# Designing a nanobody against a CopG family protein

The surface this binder covers is built mostly from helices, with a short loop alongside. It offers a hydrophobic patch of valine, isoleucine and tyrosine side chains, bordered by both acidic and basic residues. It belongs to our target, a ribbon-helix-helix protein of the CopG family from Actinomycetota.

The target sequence: MAGSKQFSVRVATPVFAALERRAREAGESRTALVERYIDEGLRLDAHPRIWFREAGAARRPAILGTRLDVWQVIETIRQNNNSVVEAAEYLEVPLGHVEACVGYYVEYKDEIDEWTAREQEAAEQAETAWRRSHELFA

The starting binder, a nanobody of 116 residues: QVQLQESGGGLVQPGGSLRLSCAASGDISTLKALGWYRQSPGKQRELVATIFSDGLTFHVYSVKGRFTISRENAKNAWYLQMNSLKPEDTGVYYCHALDRDRGHSWGQGTQVTVSS

Predicted starting complex, target first:
């Protein structure tokens, strides 16, 4: 059974106002936003070469300073003989950044695998829709 | 929930070998990842090698060809064979396991010192 722990903090008034504004803009409750900030902050401390980018309604981990998602890097490693060197050459990114993605994957494997599955499903749906569109006008 | 105990660390000369062992208190066959990390003084713990549940095996480039991770499910153990050791490999080595839902387990650490 997963546990949770409740605690309280005091923040400066301007910080609280900024938090309220961000929650409204993001369409999240203040509690959800605080939980995400804590979680992401701790992840960034442990994985400083990763960042969280917004892609539509979702946030996804990627190599810092790029739009190359962690799930894409892991799949590229698999497709390149499980070699981080070959994957780094293929992606044209520094070897250390590819290794950082593996370090992140060790801790968040299920989340990244879920991203991979979701993206594979989306690609299949797009191909099906394109084929149907092509058949309608063929 | 899984308790981990490292063994096999020590002092070796450059070019020498060590075999680290991690013994787990329970069944390791269902764990999502089994790994080894190391930490030099004043630095963050860094990944050295890991075996994922789907068969992916990874070694960081700095140890590729010199270190080999392996597992023995029947003994609830995994290993790090470290060959051709260098002074830069000096540090505290921790075994690591990832259980379901991001449950992390760490050993207490074993010191590896490679004197130059």
């Amino acid at each position: 059974m997963a546990g949770s722990k409740q605690f309280s903090v005091r923040v400066a008034t301007p910080v609280f106002a900024a938090l309220e504004r961000r929650a409204r803009e993001a369409g999240e409750s203040r509690t959800a936003l605080v939980e995400r900030y804590i979680d992401e902050g701790l992840r960034l401390d442990a994985h400083p070469r990763i960042w969280f980018r917004e892609a539509g309604a979702a946030r996804r981990p990627a190599i810092l300073g790029t739009r190359l998602d962690v799930w894409q890097v892991i799949e590229t490693i698999r497709q390149n003989n499980n070699s981080v060197v070959e994957a780094a050459e293929y992606l044209e990114v520094p070897l250390g950044h590819v290794e950082a993605c593996v370090g992140y994957y060790v801790e968040y494997k299920d989340e990244i695998d879920e991203w991979t599955a979701r993206e594979q499903e989306a690609a299949e749906q797009a191909e099906t829709a394109w084929r149907r569109s092509h058949e309608l006008f063929a | 929930q899984v308790q981990l105990q490292e063994s096999g660390g020590g002092l070796v000369q450059p070019g020498g070998s060590l075999r680290l062992s991690c013994a787990a208190s329970g069944d390791i066959s269902t764990l999502k990842a089994l790994g080894w990390y190391r930490q030099s003084p004043g630095k963050q713990r860094e990944l050295v090698a890991t075996i994922f549940s789907d068969g992916l095996t990874f070694h960081v480039y700095s140890v590729k060809g010199r270190f080999t991770i392996s597992r023995e499910n029947a003994k609830n153990a995994w290993y790090l064979q470290m060959n051709s050791l260098k002074p830069e490999d000096t540090g505290v080595y921790y075994c690591h396991a990832l259980d379901r839902d991001r449950g992390h387990s760490w050993g207490q650490g074993t010191q590896v010192t490679v004197s130059s």

Every structure and binding outcome here is computed, not measured. Residues are numbered sequentially along each chain, not by an antibody scheme.

At the start, the binder makes much of its contact through CDR2, the second of its three binding loops. Its F52 and F58 lie on the hydrophobic patch, its D54 forms a salt bridge with target R78, and its L56 rests against target N82. Elsewhere, binder K32 pairs with target D110, and binder H104 meets target E107. Each round alters the best design so far, which we call the reference, and is judged against it.

1. Is F52Y a substitution we would regret ordering? Probably, since predicted binding gets worse. In the reference, this CDR2 phenylalanine sits among target V102, Y105, V106 and K109. Tyrosine adds only a hydroxyl, but a polar group can be costly to bury in such greasy surroundings. That is an inference, because the variant cannot be placed reliably on the target. We keep F52.

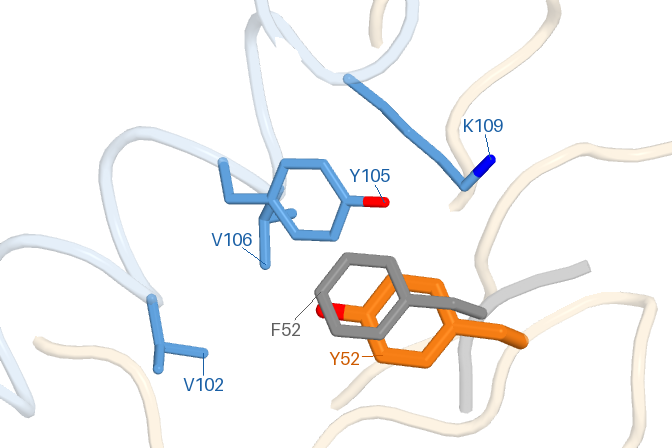
F52Y is laid onto the earlier pose beside target V102, Y105, V106 and K109, with the old side chain gray, the new one orange and target residues blue. These views use one predicted model apiece and draw its polar contacts as dashes; the text follows the consensus of the predictions, so the two can differ.

2. Is S53Y bad news for binding? By prediction, it is neither good nor bad. The CDR2 serine only grazes target K109, whereas the tyrosine lies against it, and binder L98 picks up target E107. Meanwhile binder D54 switches its salt bridge from target R78 to K109. The rearranged contacts seem to be worth about as much as the old ones, and the serine stays.

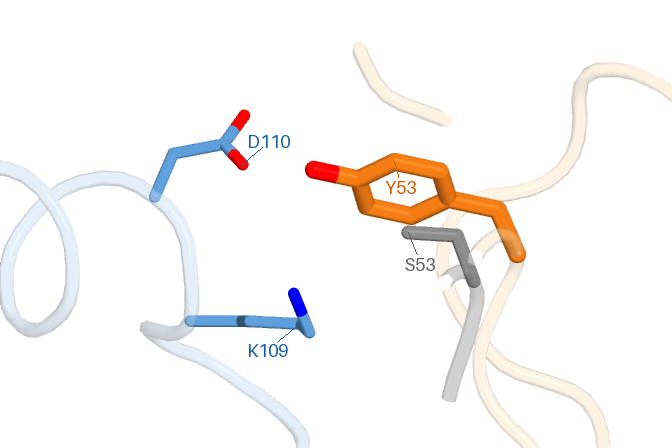
S53Y is shown with target K109 and D110.

3. Where does a variant carrying A33G, D54R and L56V stand relative to the reference? Behind it, in predicted binding. Beforehand, A33 in CDR1 has no lasting contact, while D54 and L56 in CDR2 engage target R78 and N82 respectively. Afterward there is no trustworthy pose to inspect. Putting a positive charge beside the target's arginine is a plausible culprit, but we cannot divide the blame among three simultaneous substitutions. None is kept.

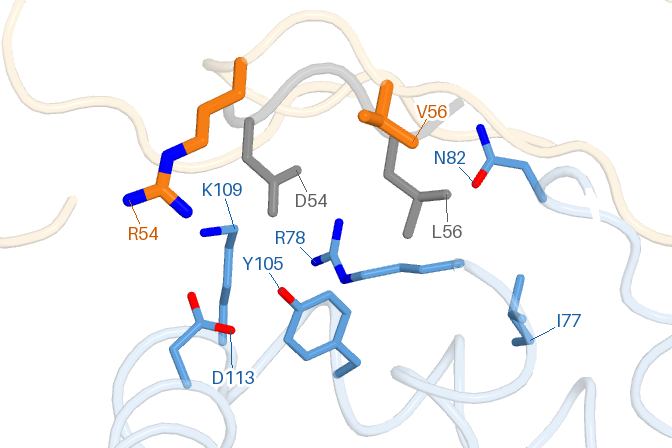
L56V and D54R are laid onto the earlier pose near target I77, R78, N82, Y105, K109 and D113.

4. In which direction does F58N shift affinity? Downward, according to the prediction. The CDR2 phenylalanine covers target V84, E99 and V102, and with asparagine the binder finds no well-defined placement. A small polar amide is probably a poor partner for two valines, which offer it no side-chain hydrogen bonds. The reference is unchanged.

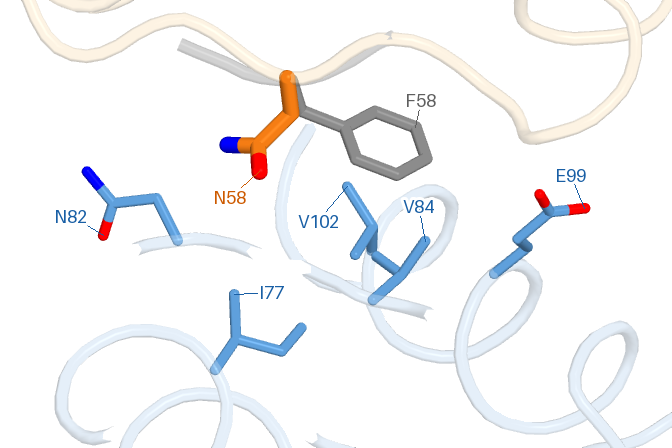
F58N is superimposed on the earlier pose among target I77, N82, V84, E99 and V102.

5. How does the L56I variant compare with the reference in affinity? It is predicted to fall short. Leucine at this CDR2 position leans on target N82, while the isoleucine variant yields no dependable pose. The two side chains have the same atoms and similar hydrophobicity, so shape is the likely issue: isoleucine branches next to the backbone and may put its bulk where the target cannot use it. We set it aside.

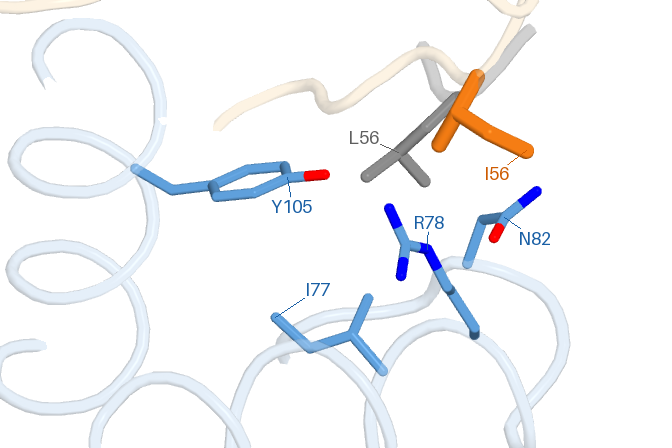
L56I appears with target I77, R78, N82 and Y105.

6. Does T57I hurt or help binding? It helps, by prediction. The CDR2 threonine only brushes target N82, and the isoleucine has no persistent target contact, so the contacts do not explain the gain. An effect on the loop's own conformation is possible, though unproven. T57I enters the reference.

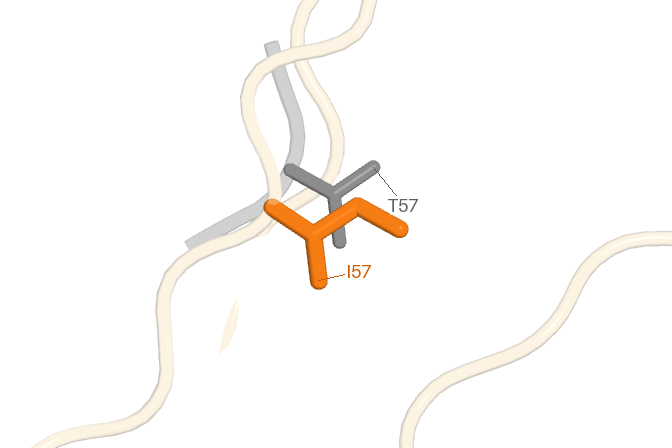
T57I is shown alone, with no target residue near enough to draw.

7. Would we regret ordering L56F? No, it improves predicted binding. Where the leucine touches target N82, the phenylalanine keeps that contact and also reaches target I77. A broad, flat ring probably lets CDR2 cover hydrophobic surface that leucine misses. Together with round 5, this suggests that reach and shape matter here as well as greasiness. F56 is carried forward alongside I57.

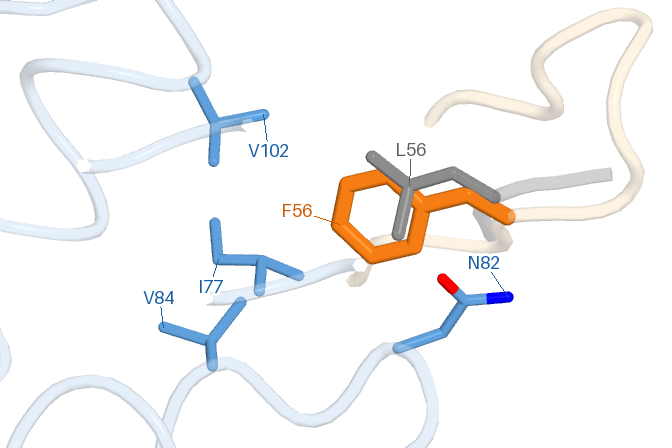
L56F is drawn with target I77, N82, V84 and V102.

8. May I ask whether A33V is bad news for the binder? Neither good nor bad, as computed binding is about the same. The CDR1 alanine makes no regular contact, and the larger valine reaches target V106 and K109. Notice that a new contact need not bring a gain: this packing may be too modest to matter, or offset by the cost of fitting it in. We retain alanine.

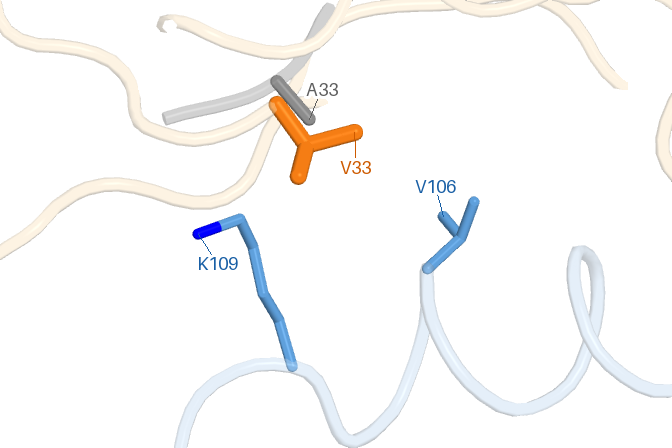
A33V is shown beside target V106 and K109.

9. Where does D54R, taken alone, stand relative to the reference? Far behind it in predicted binding. The CDR2 aspartate forms a salt bridge with target R78, whereas the arginine holds no stable contact with the target. Reversing the charge removes an attraction and probably adds repulsion from the basic residues nearby. This substitution could therefore have contributed to the loss in round 3, although the background differs. D54 stays.

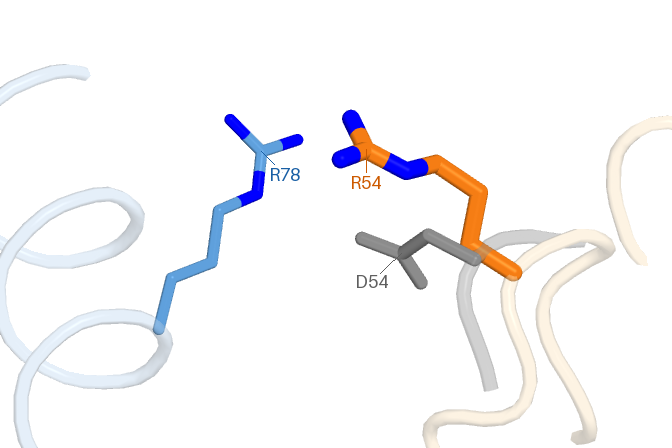
D54R is shown with target R78.

10. Which way would you expect H104N to move affinity? Neither way, for predicted affinity is essentially unchanged. In CDR3, the histidine lies against target E107 and donates a hydrogen bond to its backbone, and asparagine does both as well. Each side chain carries an NH donor, which may be why they serve equally here. The reference keeps its histidine.

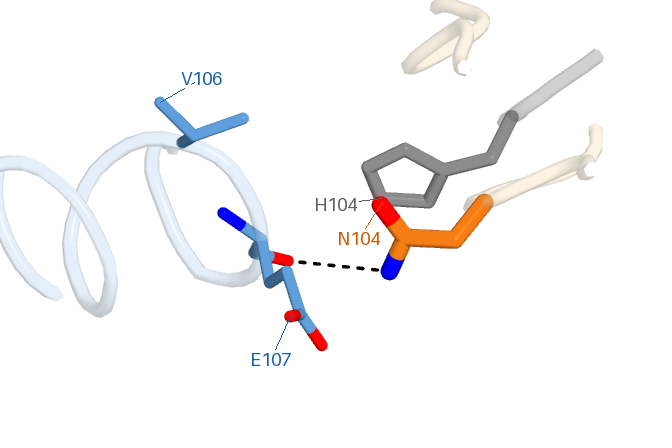
H104N appears beside target V106 and E107.

11. How does the F52G variant measure up to the reference? Its predicted affinity falls far short. Glycine removes the entire side chain that sits among target V102, Y105, V106 and K109, and no convincing pose remains. The likely cost is a bare hydrophobic patch, perhaps compounded by a floppier CDR2. With round 1, this points to the phenylalanine as an anchor, and we keep it.

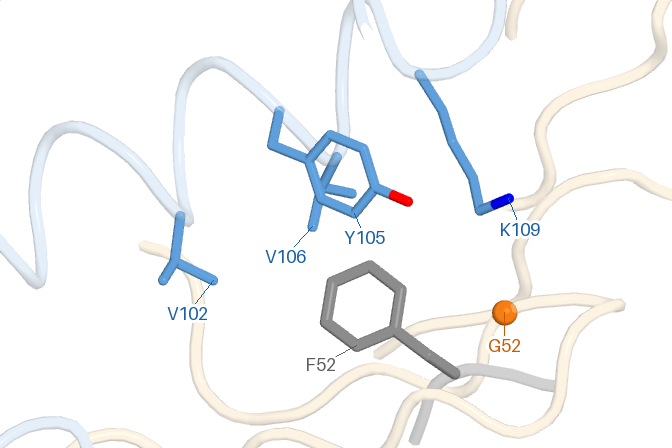
F52G is drawn among target V102, Y105, V106 and K109.

12. Do L34Q, L98V and R100S together hurt or help? They help predicted binding. Position 34 in CDR1 has no sustained target contact before or after. In CDR3, L98 lies against target K109, while V98 only skims target V106; R100 has no regular partner, while S100 lightly touches target D110. The clearer change is next door, where binder D101 now rests on target Y108, bonds to the backbone of target K109, and uses its own backbone to hydrogen-bond with target D110. Smaller side chains may let CDR3 settle closer, but no single substitution can claim the credit. All three join the reference.

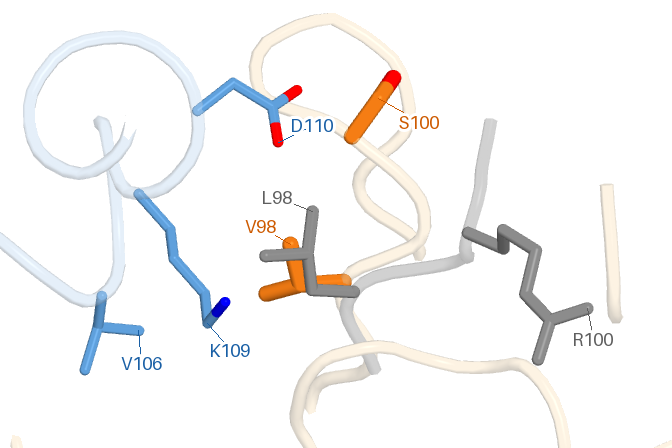
L98V and R100S are shown with target V106, K109 and D110.

13. Is the combination of F52Y, F56L and S100R an order we would regret? Very probably, because predicted binding gets far worse. Y52 keeps target Y105, V106 and K109 but loses V102. L56 touches target R78 in place of I77 and N82, and R100 gives up the serine's faint contact with target D110. The pose shifts, so that binder F58 trades target V84 and E99 for I77, and binder D101 leaves target Y108. Binder D54 gains a salt bridge to target K109 but also approaches the like-charged target D113. Since F52Y is unfavorable alone and F56L undoes an earlier gain, both plausibly contribute, in unknown shares. We adopt none of the three.

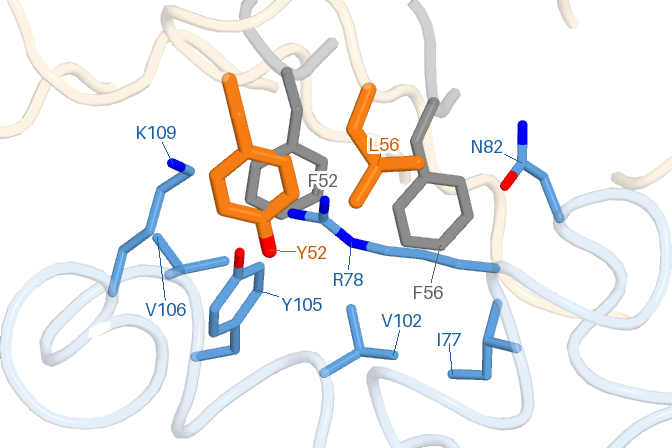
F52Y and F56L appear with target I77, R78, N82, V102, Y105, V106 and K109.

14. Is F58I bad news for binding? No, the prediction makes it good news. The phenylalanine covers target V84, E99 and V102, while the isoleucine sits on target I77 and V102 in a shifted pose. Binder K32 exchanges its salt bridge with target D110 for a hydrogen bond to the backbone of target E107. Binder D54 pairs with target K109, though close to the negative target D113. Binder T50 loses target V106, and binder F52 loses target V102. With so much moving, the source of the gain is uncertain. Recalling asparagine in round 4, we can infer that this CDR2 position wants a hydrophobic side chain but does not need a ring. F58I is carried forward.

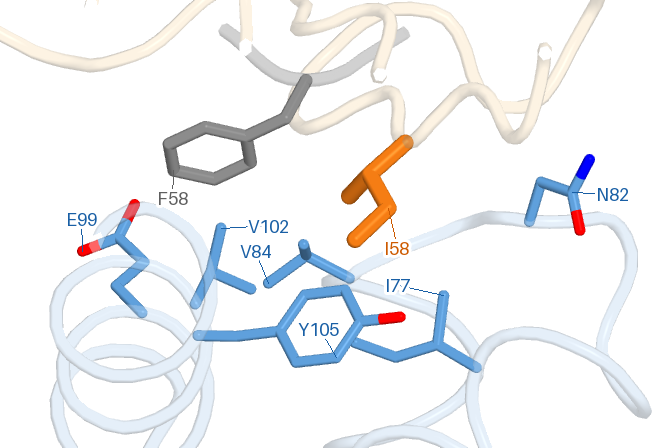
F58I is shown among target I77, N82, V84, E99, V102 and Y105.

15. Where would you place a variant with F52L, D54Y and F56V relative to the reference? Far behind, in computed binding. In the reference, F52 lies on target Y105, V106 and K109, D54 pairs with target K109 near D113, and F56 spans target I74, R78, N82 and Y105. The variant has no reliable placement. Replacing two rings with smaller side chains and removing a charge probably strips CDR2 of much of its grip, though we cannot separate the effects. The reference stands.

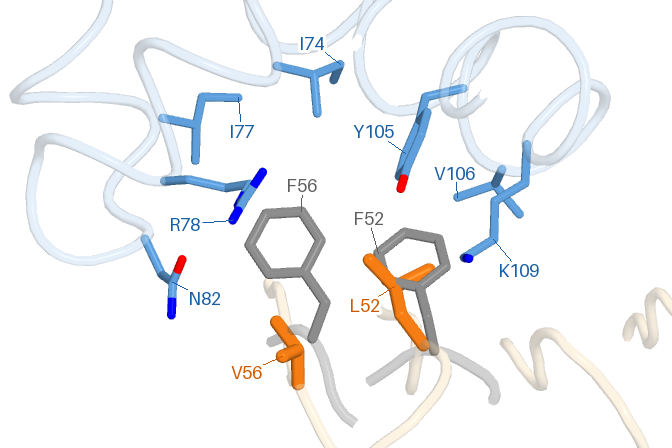
F56V and F52L are drawn with target I74, I77, R78, N82, Y105, V106 and K109.

The best design overall is the one from round 14, carrying L34Q, L56F, T57I, F58I, L98V and R100S. It is predicted to bind far better than the start, and its interface is modelled with confidence.

Its sequence: QVQLQESGGGLVQPGGSLRLSCAASGDISTLKAQGWYRQSPGKQRELVATIFSDGFIIHVYSVKGRFTISRENAKNAWYLQMNSLKPEDTGVYYCHAVDSDRGHSWGQGTQVTVSS

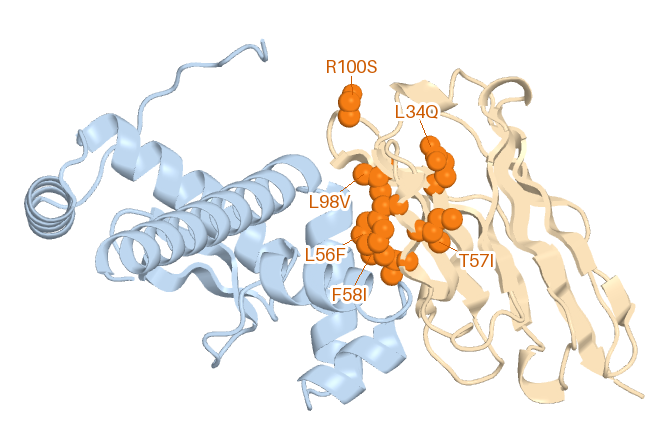
The whole final complex shows the target in pale blue and the binder in pale orange, with side chains that differ from the start as orange spheres.

So what does this target want from a binder? The predictions favor a hydrophobic CDR2 face with particular shapes: phenylalanine at 52 on target Y105, V106 and K109, phenylalanine at 56 across target I74, R78, N82 and Y105, and isoleucine at 58 on target I77 and V102. They favor aspartate at 54, which pairs with target R78 or K109 depending on the pose. Isoleucine is preferred to threonine at 57, for unclear reasons. In the final model, the backbone at binder positions 57 and 59 adds hydrogen bonds to the target around N82 and V84.

Around that core, the predictions favor binder Q34, V98 and S100 as a set, and accept either histidine or asparagine at 104 against target E107. The extra bulk tried at binder positions 33 and 53 earns nothing. What they advise against is tyrosine or glycine at 52, arginine at 54, isoleucine at 56, and a small polar side chain such as asparagine at 58.